# Nanobody edits at the surface of a DUF3081 domain-containing protein

The surface covered by this nanobody combined a helix bearing both charged and hydrophobic side chains, an aromatic patch on nearby strands and loops, and arginines near the end of the chain. It belonged to a DUF3081 domain-containing protein from Gammaproteobacteria, of which the sequence below may be one domain. All structures and binding outcomes described here were computed, and none was measured.

Target sequence: MTHHWATRDALLLFDVIVSTGQYSEGARELSGIRAWHDYDGYTCWLSFKDLTLTITFHGGLLIECDHKQTRDEFDQQGRHLLATRKARR

Starting nanobody (VHH): EVQLVESGGGLVQAGDSLRLSCTASGRTPSILGMAWFRQAPGKEREFVSVIRWDDGSTDYADSVRGRFSISADSAKNTVYLQMNSLKPEDTAVYYCAVTDLSSIFGYFHEDIYDHWGQGTQVTVSS

Predicted structure:
Amino acid sequence: MTHHWATRDALLLFDVIVSTGQYSEGARELSGIRAWHDYDGYTCWLSFKDLTLTITFHGGLLIECDHKQTRDEFDQQGRHLLATRKARR
Amino acid sequence: EVQLVESGGGLVQAGDSLRLSCTASGRTPSILGMAWFRQAPGKEREFVSVIRWDDGSTDYADSVRGRFSISADSAKNTVYLQMNSLKPEDTAVYYCAVTDLSSIFGYFHEDIYDHWGQGTQVTVSS
């Protein structure tokens, strides 16, 4: 089931990955989701397999993904991580 | 419920200083950062500065870096914004906001701030 991402939720997911993920090759990674940002931190990215989610400086979201199954997997994993974050807070 | 009250705004001349305060009240077990934003007439609200409660780390918008300084008094649940060398371009309503973001990245996005104050007016005449 395709989840509609609000910018706030994408930023919170980004926050979970960068704060608790393992560092590797310029990114933090947790549960198969990688997170990184540009030099100034104005643009943030999340990736999962062929999926890339871009969070722009002005709060726009761009999701690029060729496969519905990859999108469904990302949505499920992202919602799980956000639910785990809320429970720990 | 979190309530944020800003104070310290006013009318000053270019080159003057002002110190803004923002006091948080109510139960706020997950606040990890407090920030200042500002909105000039006819413009979108923009990030000014942020401070994290846990390690005291700070960041600033480029337009205020070196002139403004953010600090906190955790005993009073208060953050301060010391604004030095004020310019007419600093004229705006200044807002305080709080977030539970665990890292400082993404702090300039308004969307991650859960609670906002009513704002305090700062006017800098030339």
């Amino acid at each position: 089931m395709t989840h509609h991402w609000a910018t706030r939720d994408a930023l919170l997911l980004f926050d979970v990955i960068v704060s608790t993920g393992q560092y590797s090759e310029g990114a933090r990674e947790l549960s198969g989701i990688r997170a990184w940002h540009d030099y100034d931190g104005y643009t943030c990215w999340l990736s999962f397999k062929d999926l890339t989610l871009t969070i722009t400086f002005h709060g726009g979201l761009l999701i690029e993904c060729d496969h519905k199954q990859t999108r469904d997997e990302f949505d499920q994993q992202g919602r799980h991580l956000l639910a785990t974050r809320k429970a720990r807070r | 419920e979190v309530q944020l009250v800003e104070s310290g705004g006013g009318l000053v001349q270019a080159g003057d200083s002002l110190r803004l305060s923002c006091t948080a009240s109510g139960r706020t077990p997950s606040i990890l950062g407090m920030a200042w934003f500002r909105q000039a007439p006819g413009k979108e609200r923009e990030f000014v500065s942020v401070i994290r409660w846990d390690d005291g780390s700070t960041d600033y918008a480029d337009s205020v870096r070196g002139r403004f300084s953010i600090s906190a008094d955790s005993a009073k649940n208060t953050v301060y914004l010391q604004m030095n060398s004020l310019k007419p371009e600093d004229t705006a309503v200044y807002y305080c906001a709080v977030t539970d973001l665990s890292s400082i990245f993404g702090y300039f996005h308004e969307d991650i701030y859960d609670h906002w104050g009513q704002g305090t007016q700062v006017t800098v005449s030339s």

Residues are numbered sequentially along each chain, not by an antibody scheme. The starting binder made its contacts through CDR3. Binder L101, S102 and S103 gathered around target D15 on the helix, while binder F105, F108 and H109 covered the patch formed by target H37, G41, Y42 and F57. Binder D100 and D114 formed salt bridges with target R85 and R8, respectively.

A script chose the edits, all in the binder. Each candidate was compared with the parent sequence, meaning the best design up to that point.

## Candidate 1: L to I at position 101, S to G at position 102

With I101 and G102 in place, predicted binding fell. Binder L101 had rested against target D15, and S102 had hydrogen-bonded to target D15 and R89. The candidate could not be placed reliably. Glycine may have loosened the loop, but neither edit was tested alone, and both were dropped.

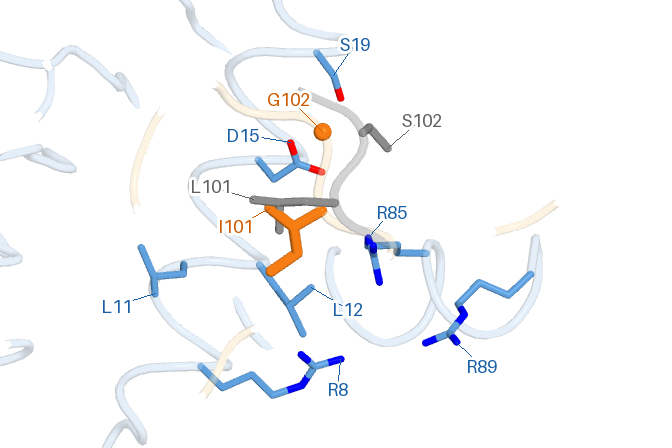
The edits to I101 and G102 near target D15 and R89, with old side chains gray, new ones orange and target residues blue. The close-ups each come from a single predicted structure, whose polar contacts are dashed; the discussion ignores those that don't recur across predictions.

## Candidate 2: L to Q at position 32, L to R at position 101

With Q32 and R101, the binder was predicted to hold the target less firmly. Binder L32, in CDR1, had made no lasting contact, whereas L101 had touched target D15. Although arginine can pair with aspartate, no dependable binding geometry emerged, and the parent sequence stayed.

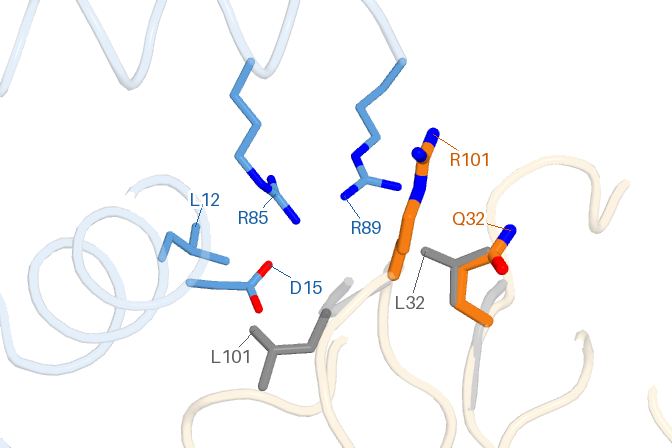
The edits to Q32 and R101, overlaid on the parent's pose, with target D15, R85 and R89.

## Candidate 3: L to Q at position 32, D to N at position 114

Q32 with N114 was predicted to be detrimental to binding. Asparagine removed the charge that had paired binder D114 with target R8, but the candidate's position was uncertain, so the loss could not be traced to either edit. Neither was kept.

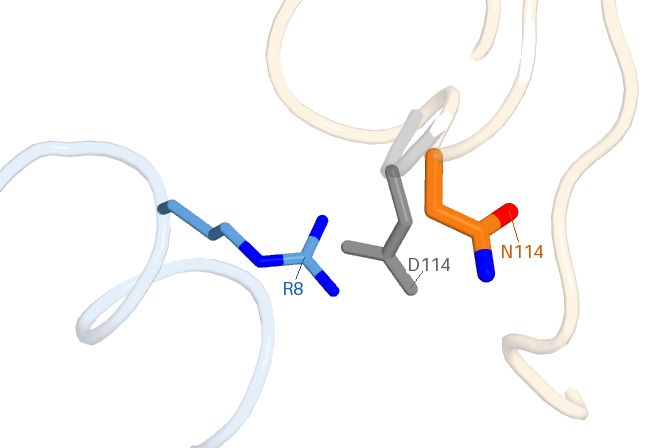
The edit to N114, with target R8.

## Candidate 4: E to I at position 110, D to E at position 111

The computed effect of I110 and E111 was improved target engagement. Binder E111 preserved the backbone hydrogen bond and packing with target R8 and also reached T7, plausibly through its extra methylene. Position 110 made no steady contact before or after, and binder D100 gained packing against target R89. Either edit could have contributed, and the candidate became the parent sequence.

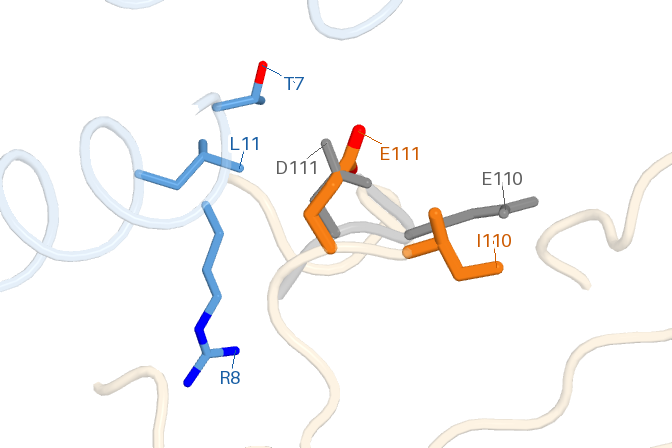
The edits to I110 and E111, with target T7, R8 and L11.

## Candidate 5: S to G at position 103, D to N at position 114

With G103 and N114 in place, modelled binding dropped. The edits removed a binder hydroxyl that had bonded to target D15 and the charge facing target R8. Losing the hydroxyl may have mattered, but there was no trustworthy pose to confirm it. The pair was discarded.

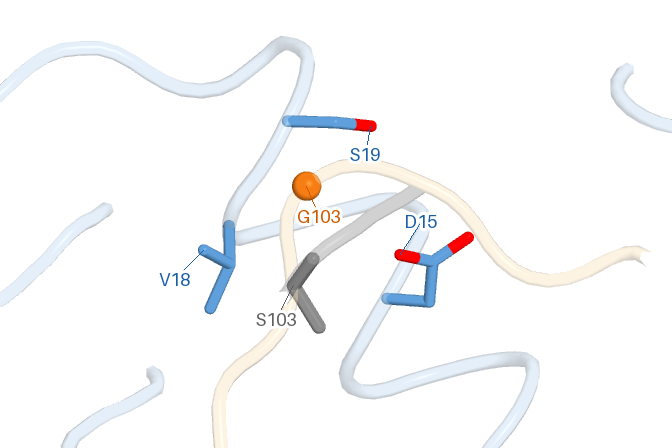
The edit to G103, with target D15, V18 and S19.

## Candidate 6: L to H at position 101, D to Q at position 114

With H101 and Q114, the binder was expected to hold the target far less firmly. A polar ring replaced the leucine lying against target D15, and a neutral amide replaced the partner of target R8. The complex was too uncertain to explain so large a loss, and neither edit was retained.

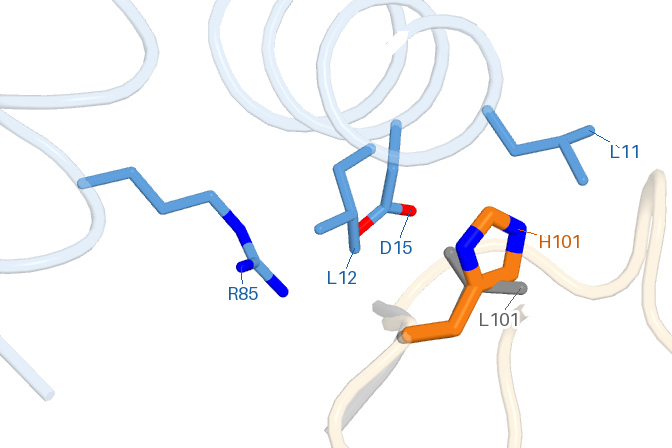
The edit to H101, with target L11, L12 and D15.

## Candidate 7: H to N at position 109, E to D at position 111

N109 with D111 was predicted to be strongly detrimental. Binder H109 had lain against target L11 and F57, and E111 against target T7 and R8, but their replacements could not be located reliably. Since the starting design had accommodated D111, losing the ring at 109 seemed the likelier problem. The parent sequence stood.

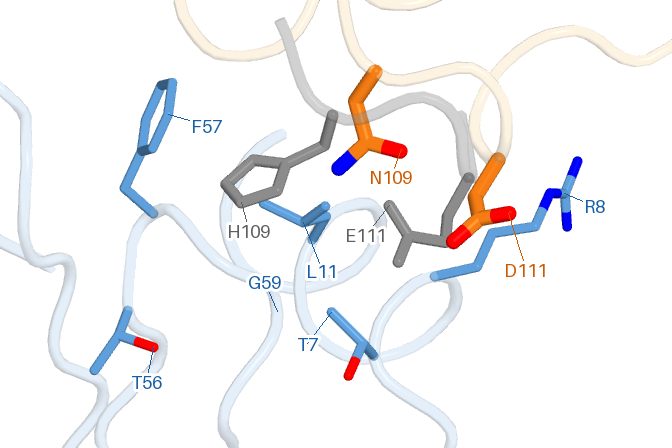
The edits to N109 and D111, with target T7, R8, L11 and F57.

## Candidate 8: F to L at position 105, D to F at position 114

L105 and F114 left computed engagement comparable to the parent sequence. Binder L105 touched target F14 and H37, where phenylalanine had touched H37 and G41. Position 114 lost its salt bridge to target R8, while binder I112 gained a backbone hydrogen bond to that arginine. The bridge thus appeared dispensable in this setting. The edits were not adopted.

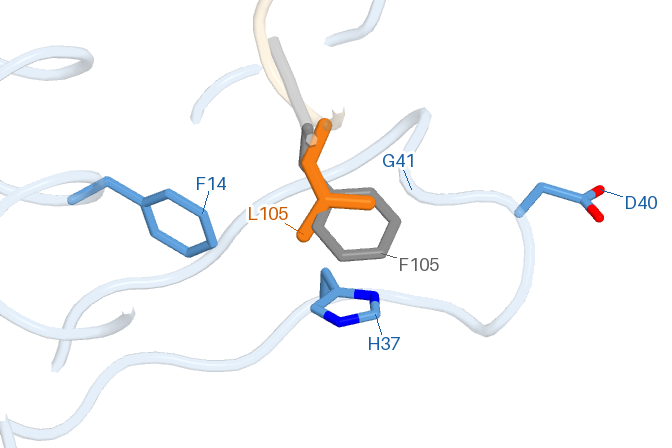
The edit to L105, with target F14, H37 and G41.

## Candidate 9: F to A at position 105, E to L at position 111

With A105 and L111 in place, predicted binding declined. Alanine was probably too small to cover target H37 as binder F105 had, and leucine removed an acid beside target R8. Without a credible pose these remained inferences, and both edits were set aside.

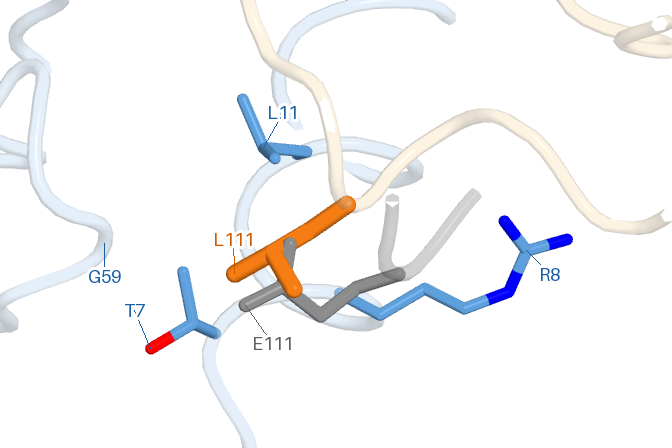
The edit to L111, with target T7, R8 and L11.

## Candidate 10: Y to R at position 113, D to S at position 114

With R113 and S114, the modelled binder held the target much less firmly. Binder Y113 had only grazed target R8, while D114 had paired with it. Adding a positive charge and removing a negative one may have repelled that arginine, although the new arrangement was unresolved. The parent sequence was unchanged.

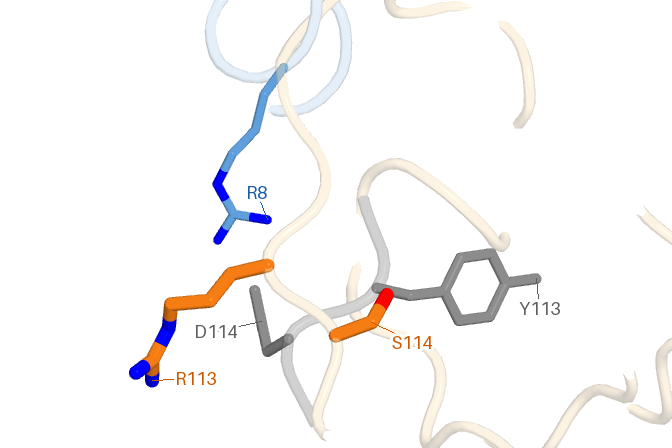
The edits to R113 and S114, overlaid on the parent's pose, with target R8.

## Candidate 11: F to L at position 108, I to A at position 112

L108 with A112 was predicted to be neutral for binding. Binder position 108 kept target Y42 but lost F57, and position 112 traded packing on target L11 for a backbone hydrogen bond to R8. Binder F105 also left target G41. New polar contacts may have compensated, as binder D100 paired with target R8 and binder H109 bonded to the backbone of target G41. Neither edit was carried forward.

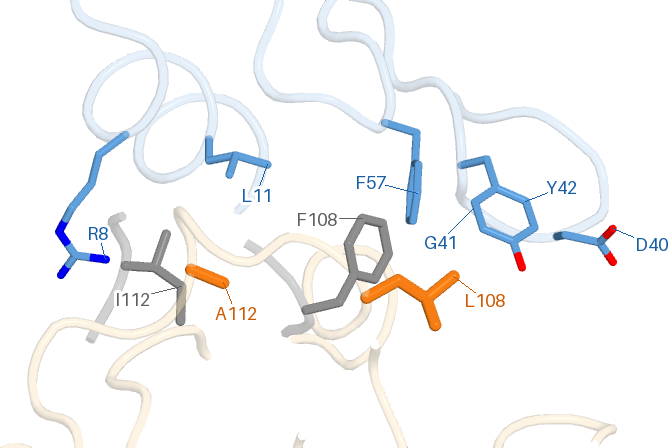
The edits to L108 and A112, with target R8, L11, Y42 and F57.

## Candidate 12: D to E at position 100, S to H at position 103

The computed effect of E100 and H103 was reduced engagement. Binder D100 had formed salt bridges with target R85 and R89, and S103 had bonded to target D15 through backbone and side chain. Histidine may have been too bulky there, but no reliable complex was obtained. Both edits were dropped.

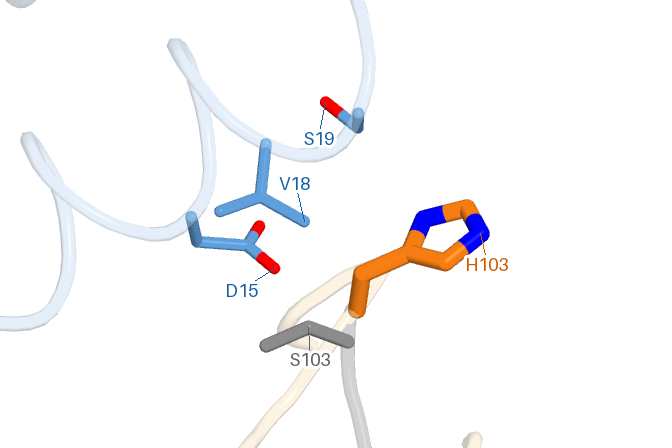
The edit to H103, with target D15, V18 and S19.

## Candidate 13: D to N at position 100, S to E at position 102

With N100 and E102 in place, predicted binding stayed level. Binder N100 hydrogen-bonded to target R85 but gave up the salt bridges to R85 and R89. Binder E102 lost serine's side-chain bonds, kept the backbone bond to target D15 and paired with target R88. One charge pairing may have offset the others, and the parent sequence remained.

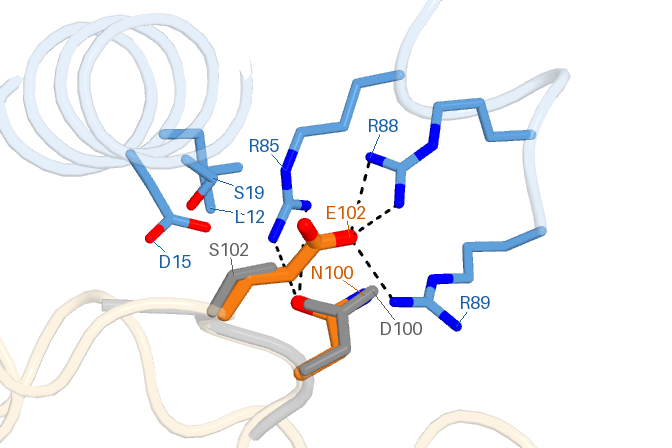
The edits to N100 and E102, with target D15, R85, R88 and R89.

## Candidate 14: G to L at position 106, H to F at position 109

With L106 and F109, the binder was predicted to hold the target more firmly. Leucine reached target F14 and D15, where glycine had made no stable contact. Phenylalanine kept target L11 and F57 and added C44 and T56. Binder I112 gained a backbone bond to target R8, while binder D100 and F105 lost packing on target R89 and G41, respectively. Greater hydrophobic burial probably explained the gain, and both edits entered the parent sequence.

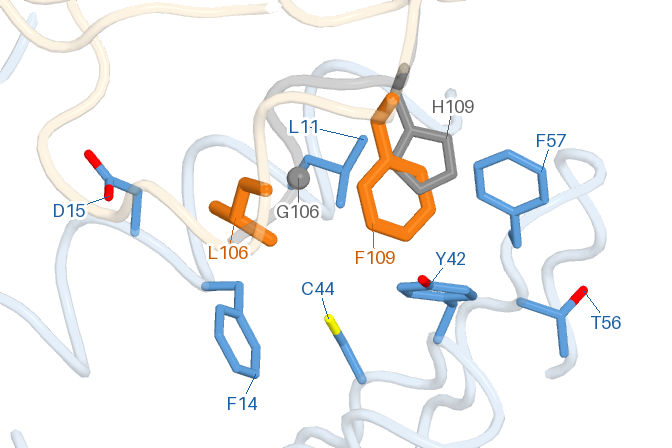
The edits to L106 and F109, with target L11, F14, C44 and F57.

## Candidate 15: S to T at position 103, L to D at position 106

T103 with D106 was expected to be highly detrimental. Threonine retained a hydroxyl like the one bonded to target D15, whereas aspartate put a charge where binder L106 had met target F14 and D15. Repulsion and lost packing at 106 were plausible causes, though the binder's placement was uncertain. The pair was not kept.

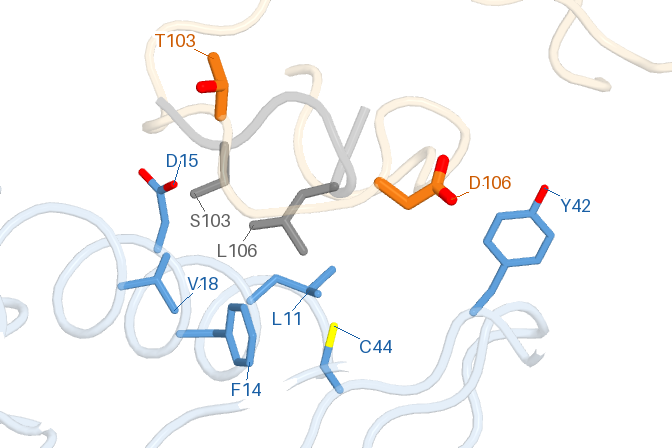
The edits to T103 and D106, overlaid on the parent's pose, with target F14, D15 and V18.

## Candidate 16: L to I at position 101, F to G at position 108

I101 and G108 left modelled engagement about the same. Binder I101 met target L12 and D15 just as leucine had. Binder G108 only brushed target F57, where the ring had covered Y42 and F57, suggesting that this ring contributed little here. The parent sequence was retained.

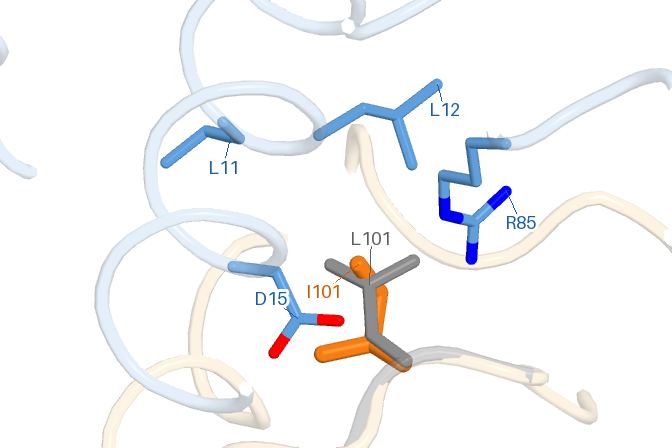
The edit to I101, with target L12 and D15.

## Candidate 17: F to Y at position 105, L to M at position 106

With Y105 and M106 in place, predicted binding fell sharply. Binder Y105 kept target H37 but lost F14, while M106 added target L11 to leucine's contacts with F14 and D15. Binder S103 lost its side-chain hydrogen bond to target D15. The loop may have shifted, though these modest changes did not fully explain the drop. Both edits were discarded.

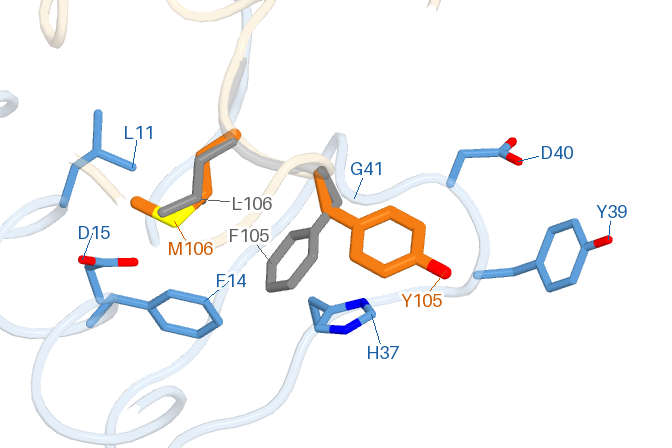
The edits to Y105 and M106, with target L11, F14, D15 and H37.

## Candidate 18: S to I at position 102, S to T at position 103

With I102 and T103, the modelled binder gripped the target more firmly. Binder I102 kept the backbone bond to target D15 and added packing against S19, while T103 preserved serine's backbone and side-chain bonds to D15. The branched side chains may have added surface and steadied the loop. This candidate became the parent sequence.

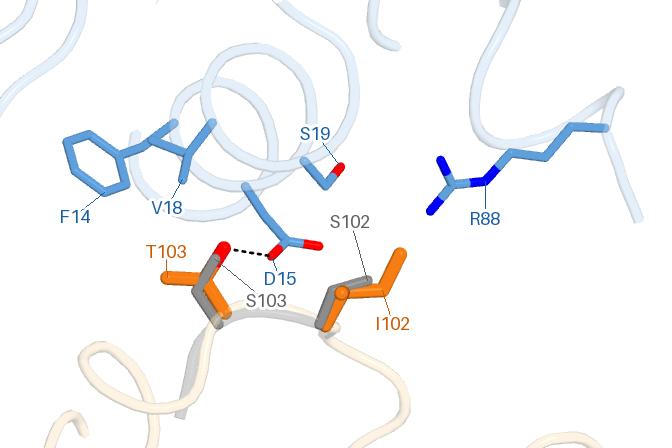
The edits to I102 and T103, with target D15, V18 and S19.

## Candidate 19: L to I at position 101, I to R at position 104

I101 with R104 was predicted to be beneficial for binding. Binder position 101 still lay against target L12 and D15, and position 104 had no persistent contact in either form, so the contacts did not explain the gain. Both edits were kept.

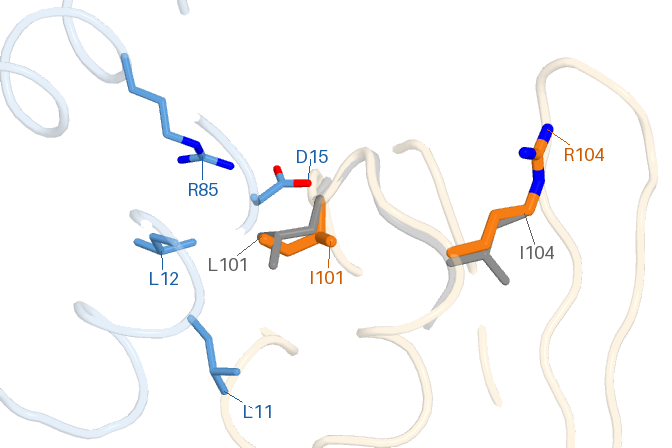
The edits to I101 and R104, with target L12, D15 and R85.

## The final design

Candidate 19 was the best design overall, with a confidently modelled interface and far better predicted binding than the start. It carried the edits from candidates 4, 14, 18 and 19, all in CDR3.

Final sequence: EVQLVESGGGLVQAGDSLRLSCTASGRTPSILGMAWFRQAPGKEREFVSVIRWDDGSTDYADSVRGRFSISADSAKNTVYLQMNSLKPEDTAVYYCAVTDIITRFLYFFIEIYDHWGQGTQVTVSS

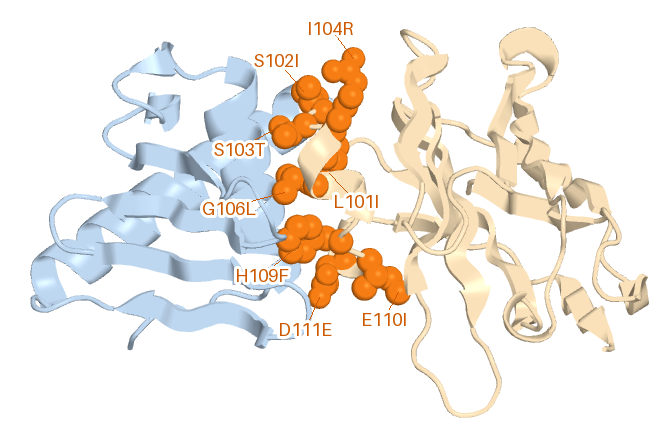
The whole final complex, with the target pale blue, the binder pale orange and side chains that differ from the start as orange spheres.

## What this target wants from a binder

The predictions favored a CDR3 that hydrogen-bonded to target D15 and surrounded it with hydrophobic packing. Because edits came in pairs, preferences at single positions remained inferences. Binder positions 102 and 103 supplied backbone bonds, with isoleucine at 102 reaching target S19 and a small hydroxyl side chain suiting 103. Leucine or isoleucine at 101 covered target L12. Binder F105, L106 and F109 formed the hydrophobic center against target L11, F14, H37, C44 and F57, whereas the ring at 108 appeared optional.

At the edges, the favored design placed acids near the target's arginines: binder D100 by R85 and R89, and binder E111 and D114 by R8, which also bonded to the backbone of binder I112. Individual salt bridges could be given up in candidates that formed other polar contacts.

The predictions disfavored pairs that put arginine or histidine at binder position 101, glycine at 102, glycine or histidine at 103, alanine at 105 or asparagine at 114. The largest predicted losses accompanied D106, N109, H101 with Q114, Y105 with M106, and R113 with S114.